# Designing a minibinder against FlgB

The binder covers a largely hydrophobic surface of the clostridial flagellar basal body rod protein FlgB, formed by its N-terminal loop and helical stretches from both ends of the chain.

Target sequence: MPLFDDRAVGALERGMDAMWLKQQVASHNIANVETPGYKAKKVEFKDVLRDTAQGPERLAKPVVEEDRDTQARPDGNNVQVEKEELELWKAYTQYSALTMRMSGKLSTLRYVINNTGK

Starting binder, 80 residues: DDDDDLPRVLRRFLYRMLKPVEKVALNPNPTKKDVVEAIKEILRIAEESDSPKIKFMAKILIRFVLDIYKEAKKLQEALQ

Predicted structure:
Amino acid sequence: MPLFDDRAVGALERGMDAMWLKQQVASHNIANVETPGYKAKKVEFKDVLRDTAQGPERLAKPVVEEDRDTQARPDGNNVQVEKEELELWKAYTQYSALTMRMSGKLSTLRYVINNTGK
Amino acid sequence: DDDDDLPRVLRRFLYRMLKPVEKVALNPNPTKKDVVEAIKEILRIAEESDSPKIKFMAKILIRFVLDIYKEAKKLQEALQ
């Protein structure tokens, strides 16, 4: 049996899809840093419950929304390149949290595997 | 080439690139050589595709291997 079961692979895939979307959104914002009136887009995560064979599971579903919180310059554009770079760094941090939770499961499996010869 | 098959292709690449990650994760005392070999294999698999998303996935999984190695070395130091 593979170490990464279908549920683990699905969680990794969803995390990577969210990070991919964040990268695409950040790239588009930066490409429009000089576009008058442009409003930066942001990726927000909305929790949805999805029934699985193991019971309800919370899924963080990414949604693209307009950033209405960052104050715009006089031309109406509110893109800040440093903020976009920070959001990408935060996405990698969130991925690290996902892999740390999975590392806890891996430690349990590693213990079981290492004790099969006892 | 089929739109219905794209998610399956991406998932197949993810399964394949996870195998070298798994090898490091199951090693209680991985070495730098083990990490380099895992990274090389991830990159080899990613190069079979022109997809920017698969290359992005490879980059993420390389970070995962590095994080696994760091945690393994921390545990080894704590137990010695």
């Amino acid at each position: 049996m593979p170490l990464f079961d279908d549920r683990a692979v699905g969680a990794l895939e969803r995390g990577m899809d969210a990070m991919w979307l964040k990268q695409q959104v950040a790239s588009h914002n930066i490409a429009n840093v000089e576009t008058p009136g442009y409003k930066a887009k942001k990726v927000e995560f909305k929790d949805v419950l999805r029934d699985t064979a193991q019971g309800p599971e919370r899924l963080a579903k990414p949604v693209v929304e307009e950033d209405r919180d960052t104050q715009a310059r006089p031309d109406g554009n509110n893109v800040q390149v440093e903020k976009e770079e920070l959001e990408l760094w935060k996405a990698y941090t969130q991925y690290s949290a996902l892999t740390m939770r999975m590392s806890g499961k891996l430690s349990t499996l590693r213990y079981v595997i290492n004790n099969t010869g006892k | 080439d089929d739109d219905d098959d794209l998610p399956r292709v991406l998932r197949r690449f993810l399964y394949r690139m996870l195998k070298p990650v798994e090898k490091v994760a199951l090693n209680p005392n991985p070495t730098k050589k083990d990490v380099v070999e895992a990274i090389k294999e991830i990159l080899r698999i990613a190069e079979e595709s022109d997809s920017p998303k698969i290359k992005f996935m490879a980059k993420i999984l390389i970070r995962f291997v590095l994080d696994i190695y760091k945690e393994a070395k921390k545990l080894q130091e704590a137990l010695q």

Binder helix 1 lies against target Leu3, Phe4 and Val9, while helix 3 covers target Met16, Met19, Trp20, Tyr92 and Tyr95. Salt bridges join binder Arg11 to target Glu13 and binder Lys53 to target Asp17. All structures and binding effects described here are computed, not measured.

Each trial mutates the template, meaning the best binder so far.

## Trial 1

What happens when binder Val21 is mutated to Ala?

Result: The mutation is expected to hurt, and it is dropped. Val21, in helix 1, rests against target Phe4, whereas alanine makes no lasting contact, probably because a methyl group is too short to reach the ring.

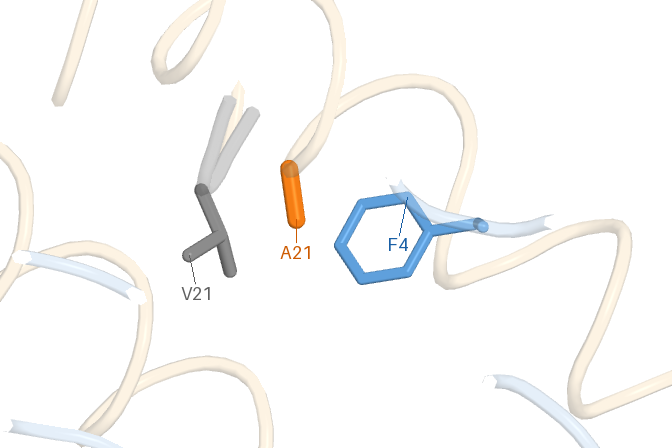
Val21 to Ala near target Phe4, with the old side chain gray, the new one orange and target residues blue. The close-ups each come from a single predicted structure, whose polar contacts are dashed; some don't hold up in repeat predictions, and the text doesn't count them.

## Trial 2

How does the binder fare with Arg11 to Lys and Lys53 to Trp?

Result: It is predicted to bind far worse, so the template stays. Both original residues form salt bridges, and Lys53 also lies against target Trp20. Tryptophan cannot supply that charge, but the variant cannot be placed reliably, and neither mutation can be singled out.

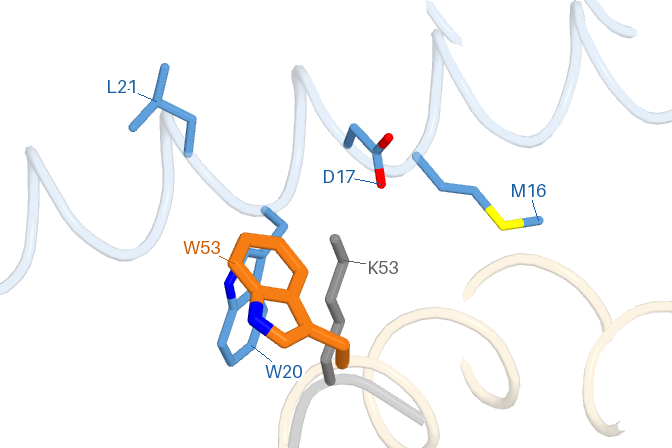
Lys53 to Trp, overlaid on the template's pose, with target Met16, Asp17, Trp20 and Leu21.

## Trial 3

What does Ile60 to Leu do in binder helix 3?

Result: This is a large predicted gain, and Leu60 enters the template. Both isomers touch target Met16, Met19, Tyr92 and Tyr95, but with leucine the binder backbone also hydrogen-bonds to that Tyr95. Branching farther from the backbone may let the helix settle better into this hydrophobic patch.

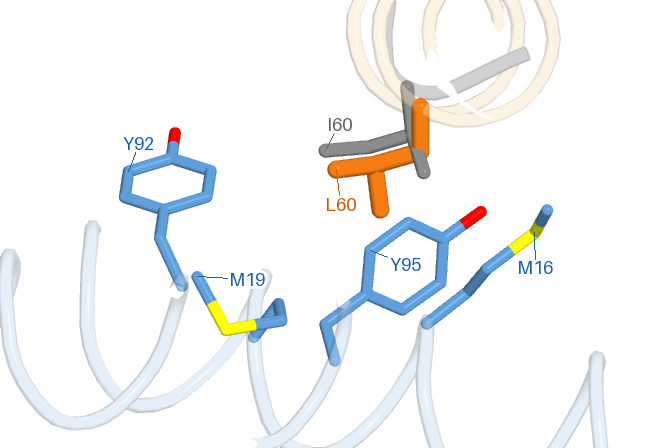
Ile60 to Leu among target Met16, Met19, Tyr92 and Tyr95.

## Trial 4

What follows from Arg63 to Ile together with Phe64 to Leu?

Result: The pair is predicted to strengthen binding, and both are kept. Arg63 touches target Tyr95, while Ile63 reaches target Tyr92 too. Leu64 retains the contacts with target Phe4, Leu12 and Thr99 but gives up Met102. Better nonpolar cover of the tyrosines is plausible, though either mutation could be responsible.

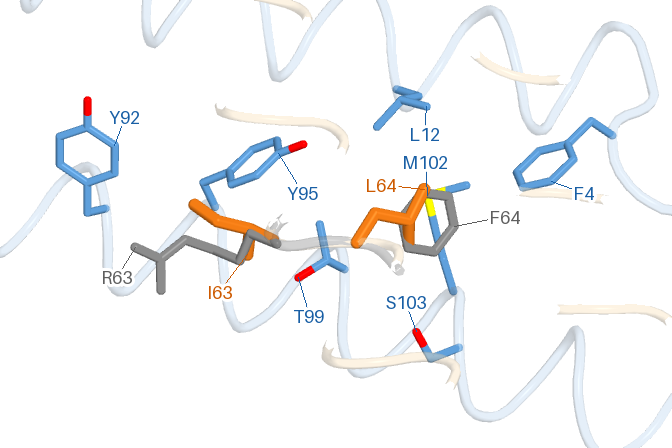
Arg63 to Ile and Phe64 to Leu, with target Phe4, Leu12, Tyr92, Tyr95 and Thr99.

## Trial 5

What is the effect of Asp5 to Glu with Glu71 to Tyr?

Result: The predicted effect is strongly negative, and the pair is discarded. Binder position 5 has no stable contact either way. Glu71 lies against target Ser103 and Gly104, but Tyr71 finds no steady partner here. The binder shifts, and its Tyr15, Leu18 and Lys19 leave target Met1. The contacts do not reveal why it moves.

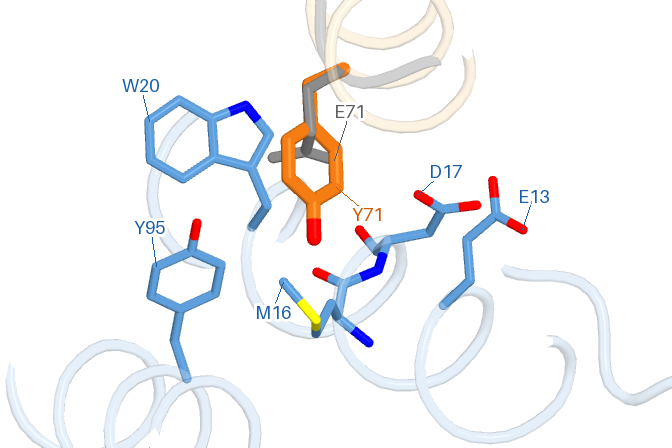
Glu71 to Tyr, with the old binder overlaid on the new pose, near target Glu13, Met16, Asp17, Trp20 and Tyr95.

## Trial 6

How do Asp1 to Ser, Asp67 to Ala and Glu71 to Tyr act together?

Result: They are expected to help, and all three join the template. Ala67 loses the aspartate's hydrogen bond to target Thr99 but still touches it. Tyr71 keeps the glutamate's contacts with target Ser103 and Gly104 and adds Met100 and Ser107. Binder position 1 stays off the interface, while binder Glu22 gains a hydrogen bond to the backbone of target Phe4. Given trial 5, the tyrosine's placement seems to depend on the accompanying mutations.

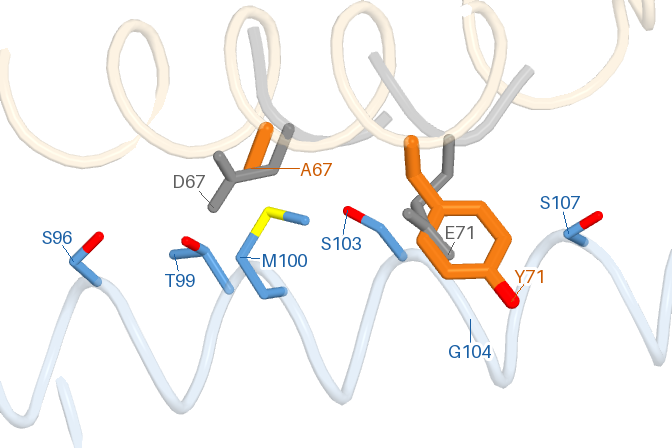
Asp67 to Ala and Glu71 to Tyr, with target Thr99, Met100, Ser103, Gly104 and Ser107.

## Trial 7

What comes of Ile62 to Val, Leu64 to Met and Ala67 to Asp?

Result: A large predicted loss leaves the template unchanged. Binder position 62 has no regular partner before or after. Met64 lacks leucine's contact with target Leu12, and hydrogen bonds from binder Glu22 and Ile68 to target Phe4 and Ser103, respectively, disappear. Asp67 regains its hydrogen bond to target Thr99, which apparently does not compensate.

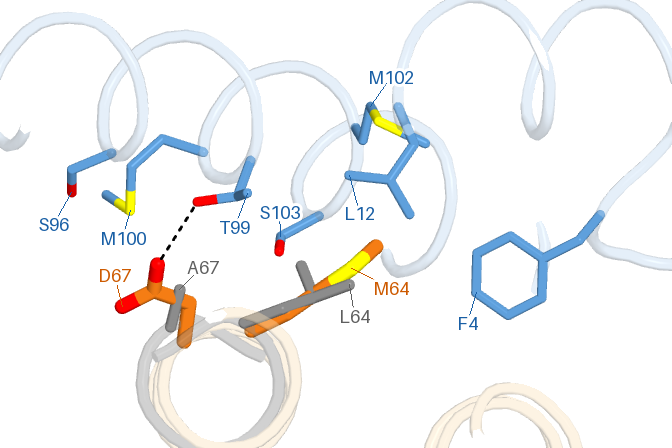
Leu64 to Met and Ala67 to Asp, with target Phe4, Leu12, Thr99 and Met102.

## Trial 8

What about Leu6 to Glu, Lys33 to Glu and Tyr71 to Glu?

Result: Predicted binding is about the same, and the template stands. Binder positions 6 and 33 remain outside the interface. Glu71 keeps target Ser103 and Gly104 but loses Met100 and Ser107, suggesting that tyrosine's wider reach adds little, unless the other mutations offset its loss.

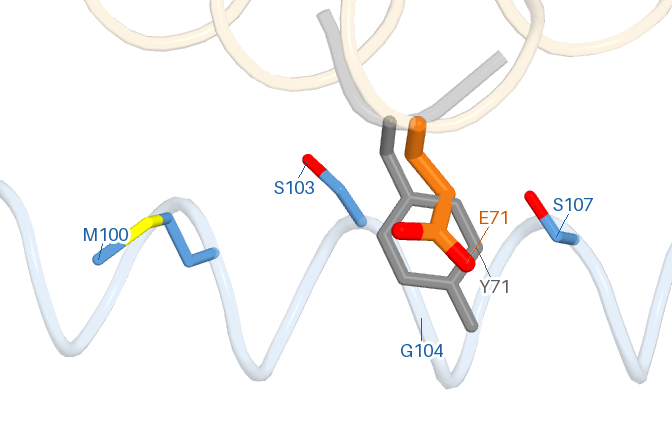
Tyr71 to Glu beside target Met100, Ser103, Gly104 and Ser107.

## Trial 9

How does Glu22 to Phe, in helix 1, affect the binder?

Result: It is predicted to weaken binding sharply and is not kept. Glu22 lies along target Met1 through Phe4 and hydrogen-bonds to the backbone of target Leu3 and Phe4. Phenylalanine touches target Leu3, Phe4 and Leu106 but cannot make those bonds. The pose shifts and contacts with target Met1 are lost, so the carboxylate probably anchors this loop.

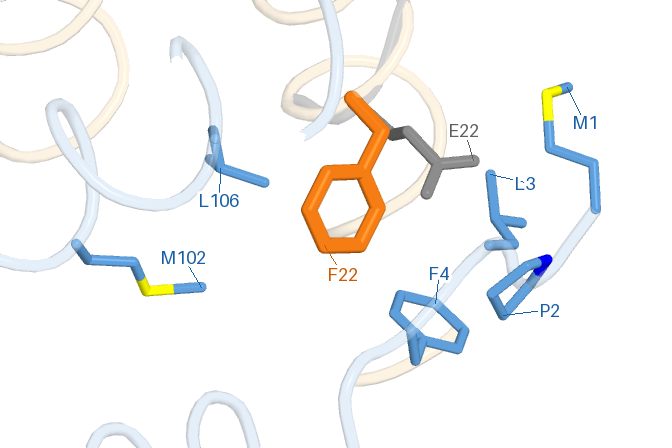
Glu22 to Phe, with target Met1, Pro2, Leu3, Phe4 and Leu106.

## Trial 10

What happens with Leu60 to Tyr?

Result: The variant is predicted to bind much worse, so Leu60 stays. Leucine fits among target Met16, Met19 and Tyr95, whereas the tyrosine variant has no dependable pose. Its bulky, polar-tipped ring may not fit a site that distinguishes even leucine from isoleucine.

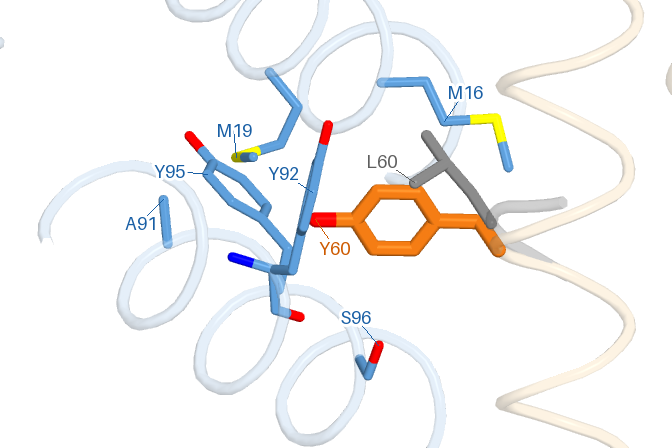
Leu60 to Tyr, with target Met16, Met19, Tyr92 and Tyr95.

## Trial 11

What do Ala25 to Arg and Pro52 to Val do together?

Result: They are expected to hurt greatly, and neither is kept. The backbone of Ala25 hydrogen-bonds to target Arg110; Arg25 instead touches target Leu106, and helix 1 loses contacts with target Met1. Val52 meets target Trp20, which proline only grazes. A long, positive side chain near target Arg110 may be the problem, but it is not tested alone.

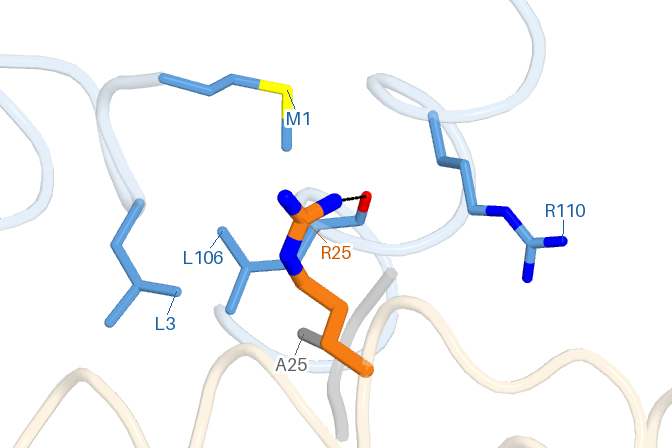
Ala25 to Arg, with target Met1, Leu3, Leu106 and Arg110.

## Trial 12

How does the binder respond to Tyr15 to Met?

Result: The predicted effect is roughly neutral, and the template keeps Tyr15. Both side chains touch target Met1 and Val9, so nonpolar bulk seems sufficient here, with or without a ring.

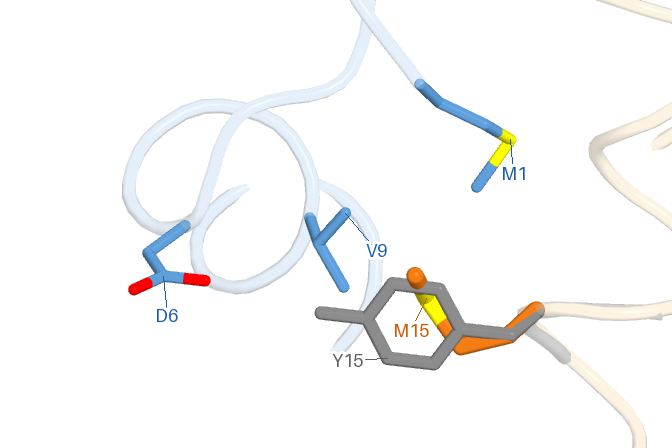
Tyr15 to Met near target Met1, Asp6 and Val9.

## Trial 13

What is the outcome of Leu60 to Ile with Tyr71 to Glu?

Result: The predicted loss is large, and both are rejected. Ile60 still touches target Met16, Met19 and Tyr95, but the backbone hydrogen bond goes, and binder Ile63 parts from target Tyr92 and Tyr95. Glu71 only brushes target Ser103 and Ser107. Trials 3 and 8 point to position 60 as the likelier cause.

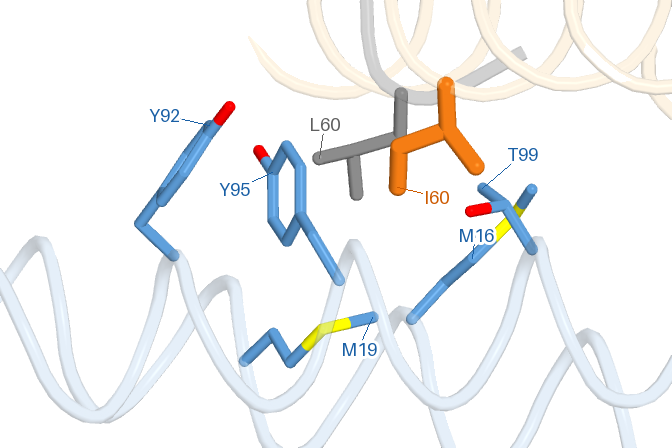
Leu60 to Ile, with target Met16, Met19, Tyr92, Tyr95 and Thr99.

## Trial 14

What does Lys53 to Gly do?

Result: It is predicted to weaken binding greatly, so Lys53 remains. Glycine removes the side chain that pairs with target Asp17 and lies on target Trp20, and no trustworthy pose emerges. Losing those interactions could also explain trial 2, although glycine may additionally loosen the helix.

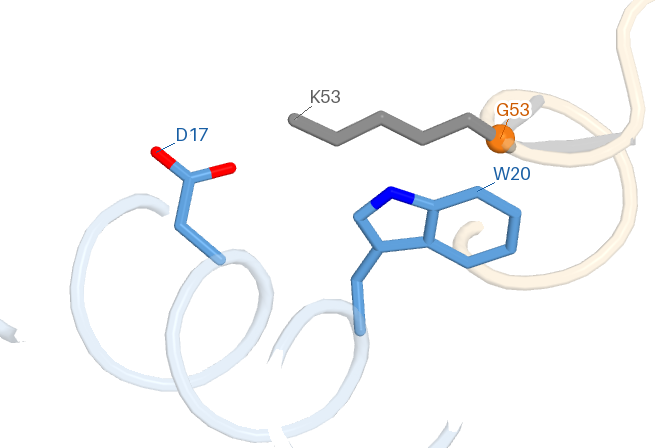
Lys53 to Gly, overlaid on the template's pose, with target Asp17 and Trp20.

## Trial 15

How do Ile63 to Leu, Ala67 to Gly and Leu79 to Ala fare?

Result: The predicted effect is negative, and the template holds. Leu63 preserves the contacts with target Tyr92 and Tyr95, and binder position 79 stays clear of the interface. Gly67 loses target Thr99 and merely skims Met100 and Ser103, while binder Ile68 no longer nestles against that serine. Alanine's missing methyl group is a plausible but unisolated cause.

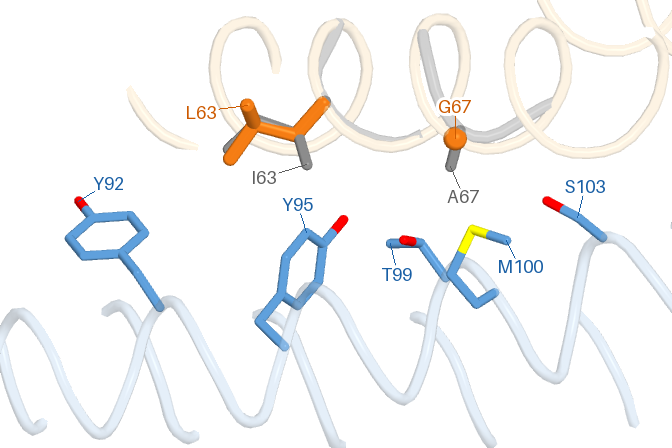
Ile63 to Leu and Ala67 to Gly, with target Tyr92, Tyr95, Thr99, Met100 and Ser103.

## Trial 16

What follows from Leu26 to Arg, Lys59 to Leu and Leu64 to Ile?

Result: This combination is predicted to bind far worse and is set aside. In the template, Leu26 touches target Leu3, Lys59 has no persistent partner, and Leu64 sits among target Phe4, Leu12, Thr99 and Met102. Disturbing either hydrophobic site could matter, but the variant's placement is too uncertain to tell.

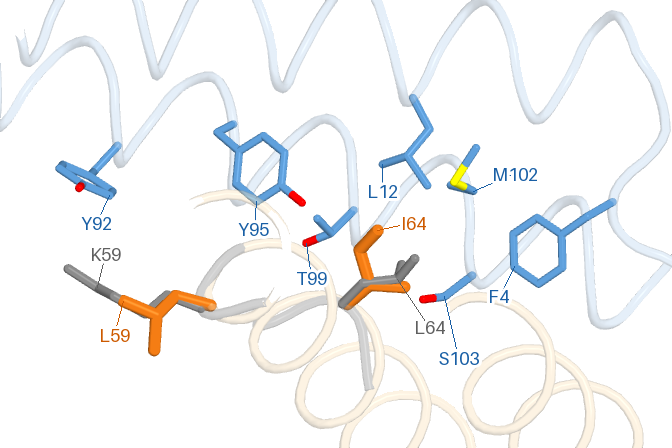
Lys59 to Leu and Leu64 to Ile, overlaid on the template's pose, with target Phe4, Leu12, Tyr92, Tyr95, Thr99 and Met102.

## The final design

The best design is the template from trial 6, predicted to bind far better than the start, with a confidently modelled interface. It carries Asp1 to Ser, Ile60 to Leu, Arg63 to Ile, Phe64 to Leu, Asp67 to Ala and Glu71 to Tyr.

Final sequence: SDDDDLPRVLRRFLYRMLKPVEKVALNPNPTKKDVVEAIKEILRIAEESDSPKIKFMAKLLIILVLAIYKYAKKLQEALQ

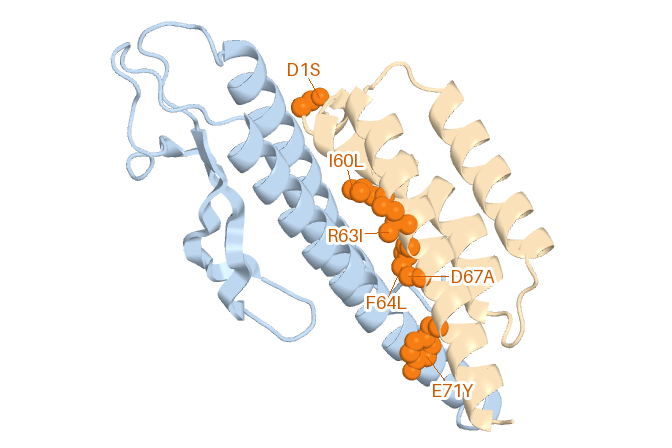
The final complex, with the target pale blue, the binder pale orange and side chains that differ from the start as orange spheres.

## What this target wants

In binder helix 3, the predictions most clearly favor leucine at 60, against target Met16, Met19 and Tyr95, over isoleucine or tyrosine. They also favor lysine at 53, pairing with target Asp17 beside Trp20. Evidence from combined mutations supports aliphatic Ile63 on the target's tyrosines, Leu64 against target Phe4 and Leu12, and small Ala67 against target Thr99.

In helix 1, they favor Glu22 for hydrogen bonds to the target's N-terminal backbone and Val21 for reaching target Phe4. Binder position 15 accepts methionine or tyrosine, and position 71, in helix 3, also appears tolerant.

The predictions argue against shrinking binder Val21, removing the Lys53 side chain or trading Glu22 for a hydrophobic ring. Less directly, they discourage aspartate or glycine at 67, methionine or isoleucine at 64, and arginine at 25 or 26. Overall, they favor closely fitting nonpolar side chains, with the polar anchors on either side left intact.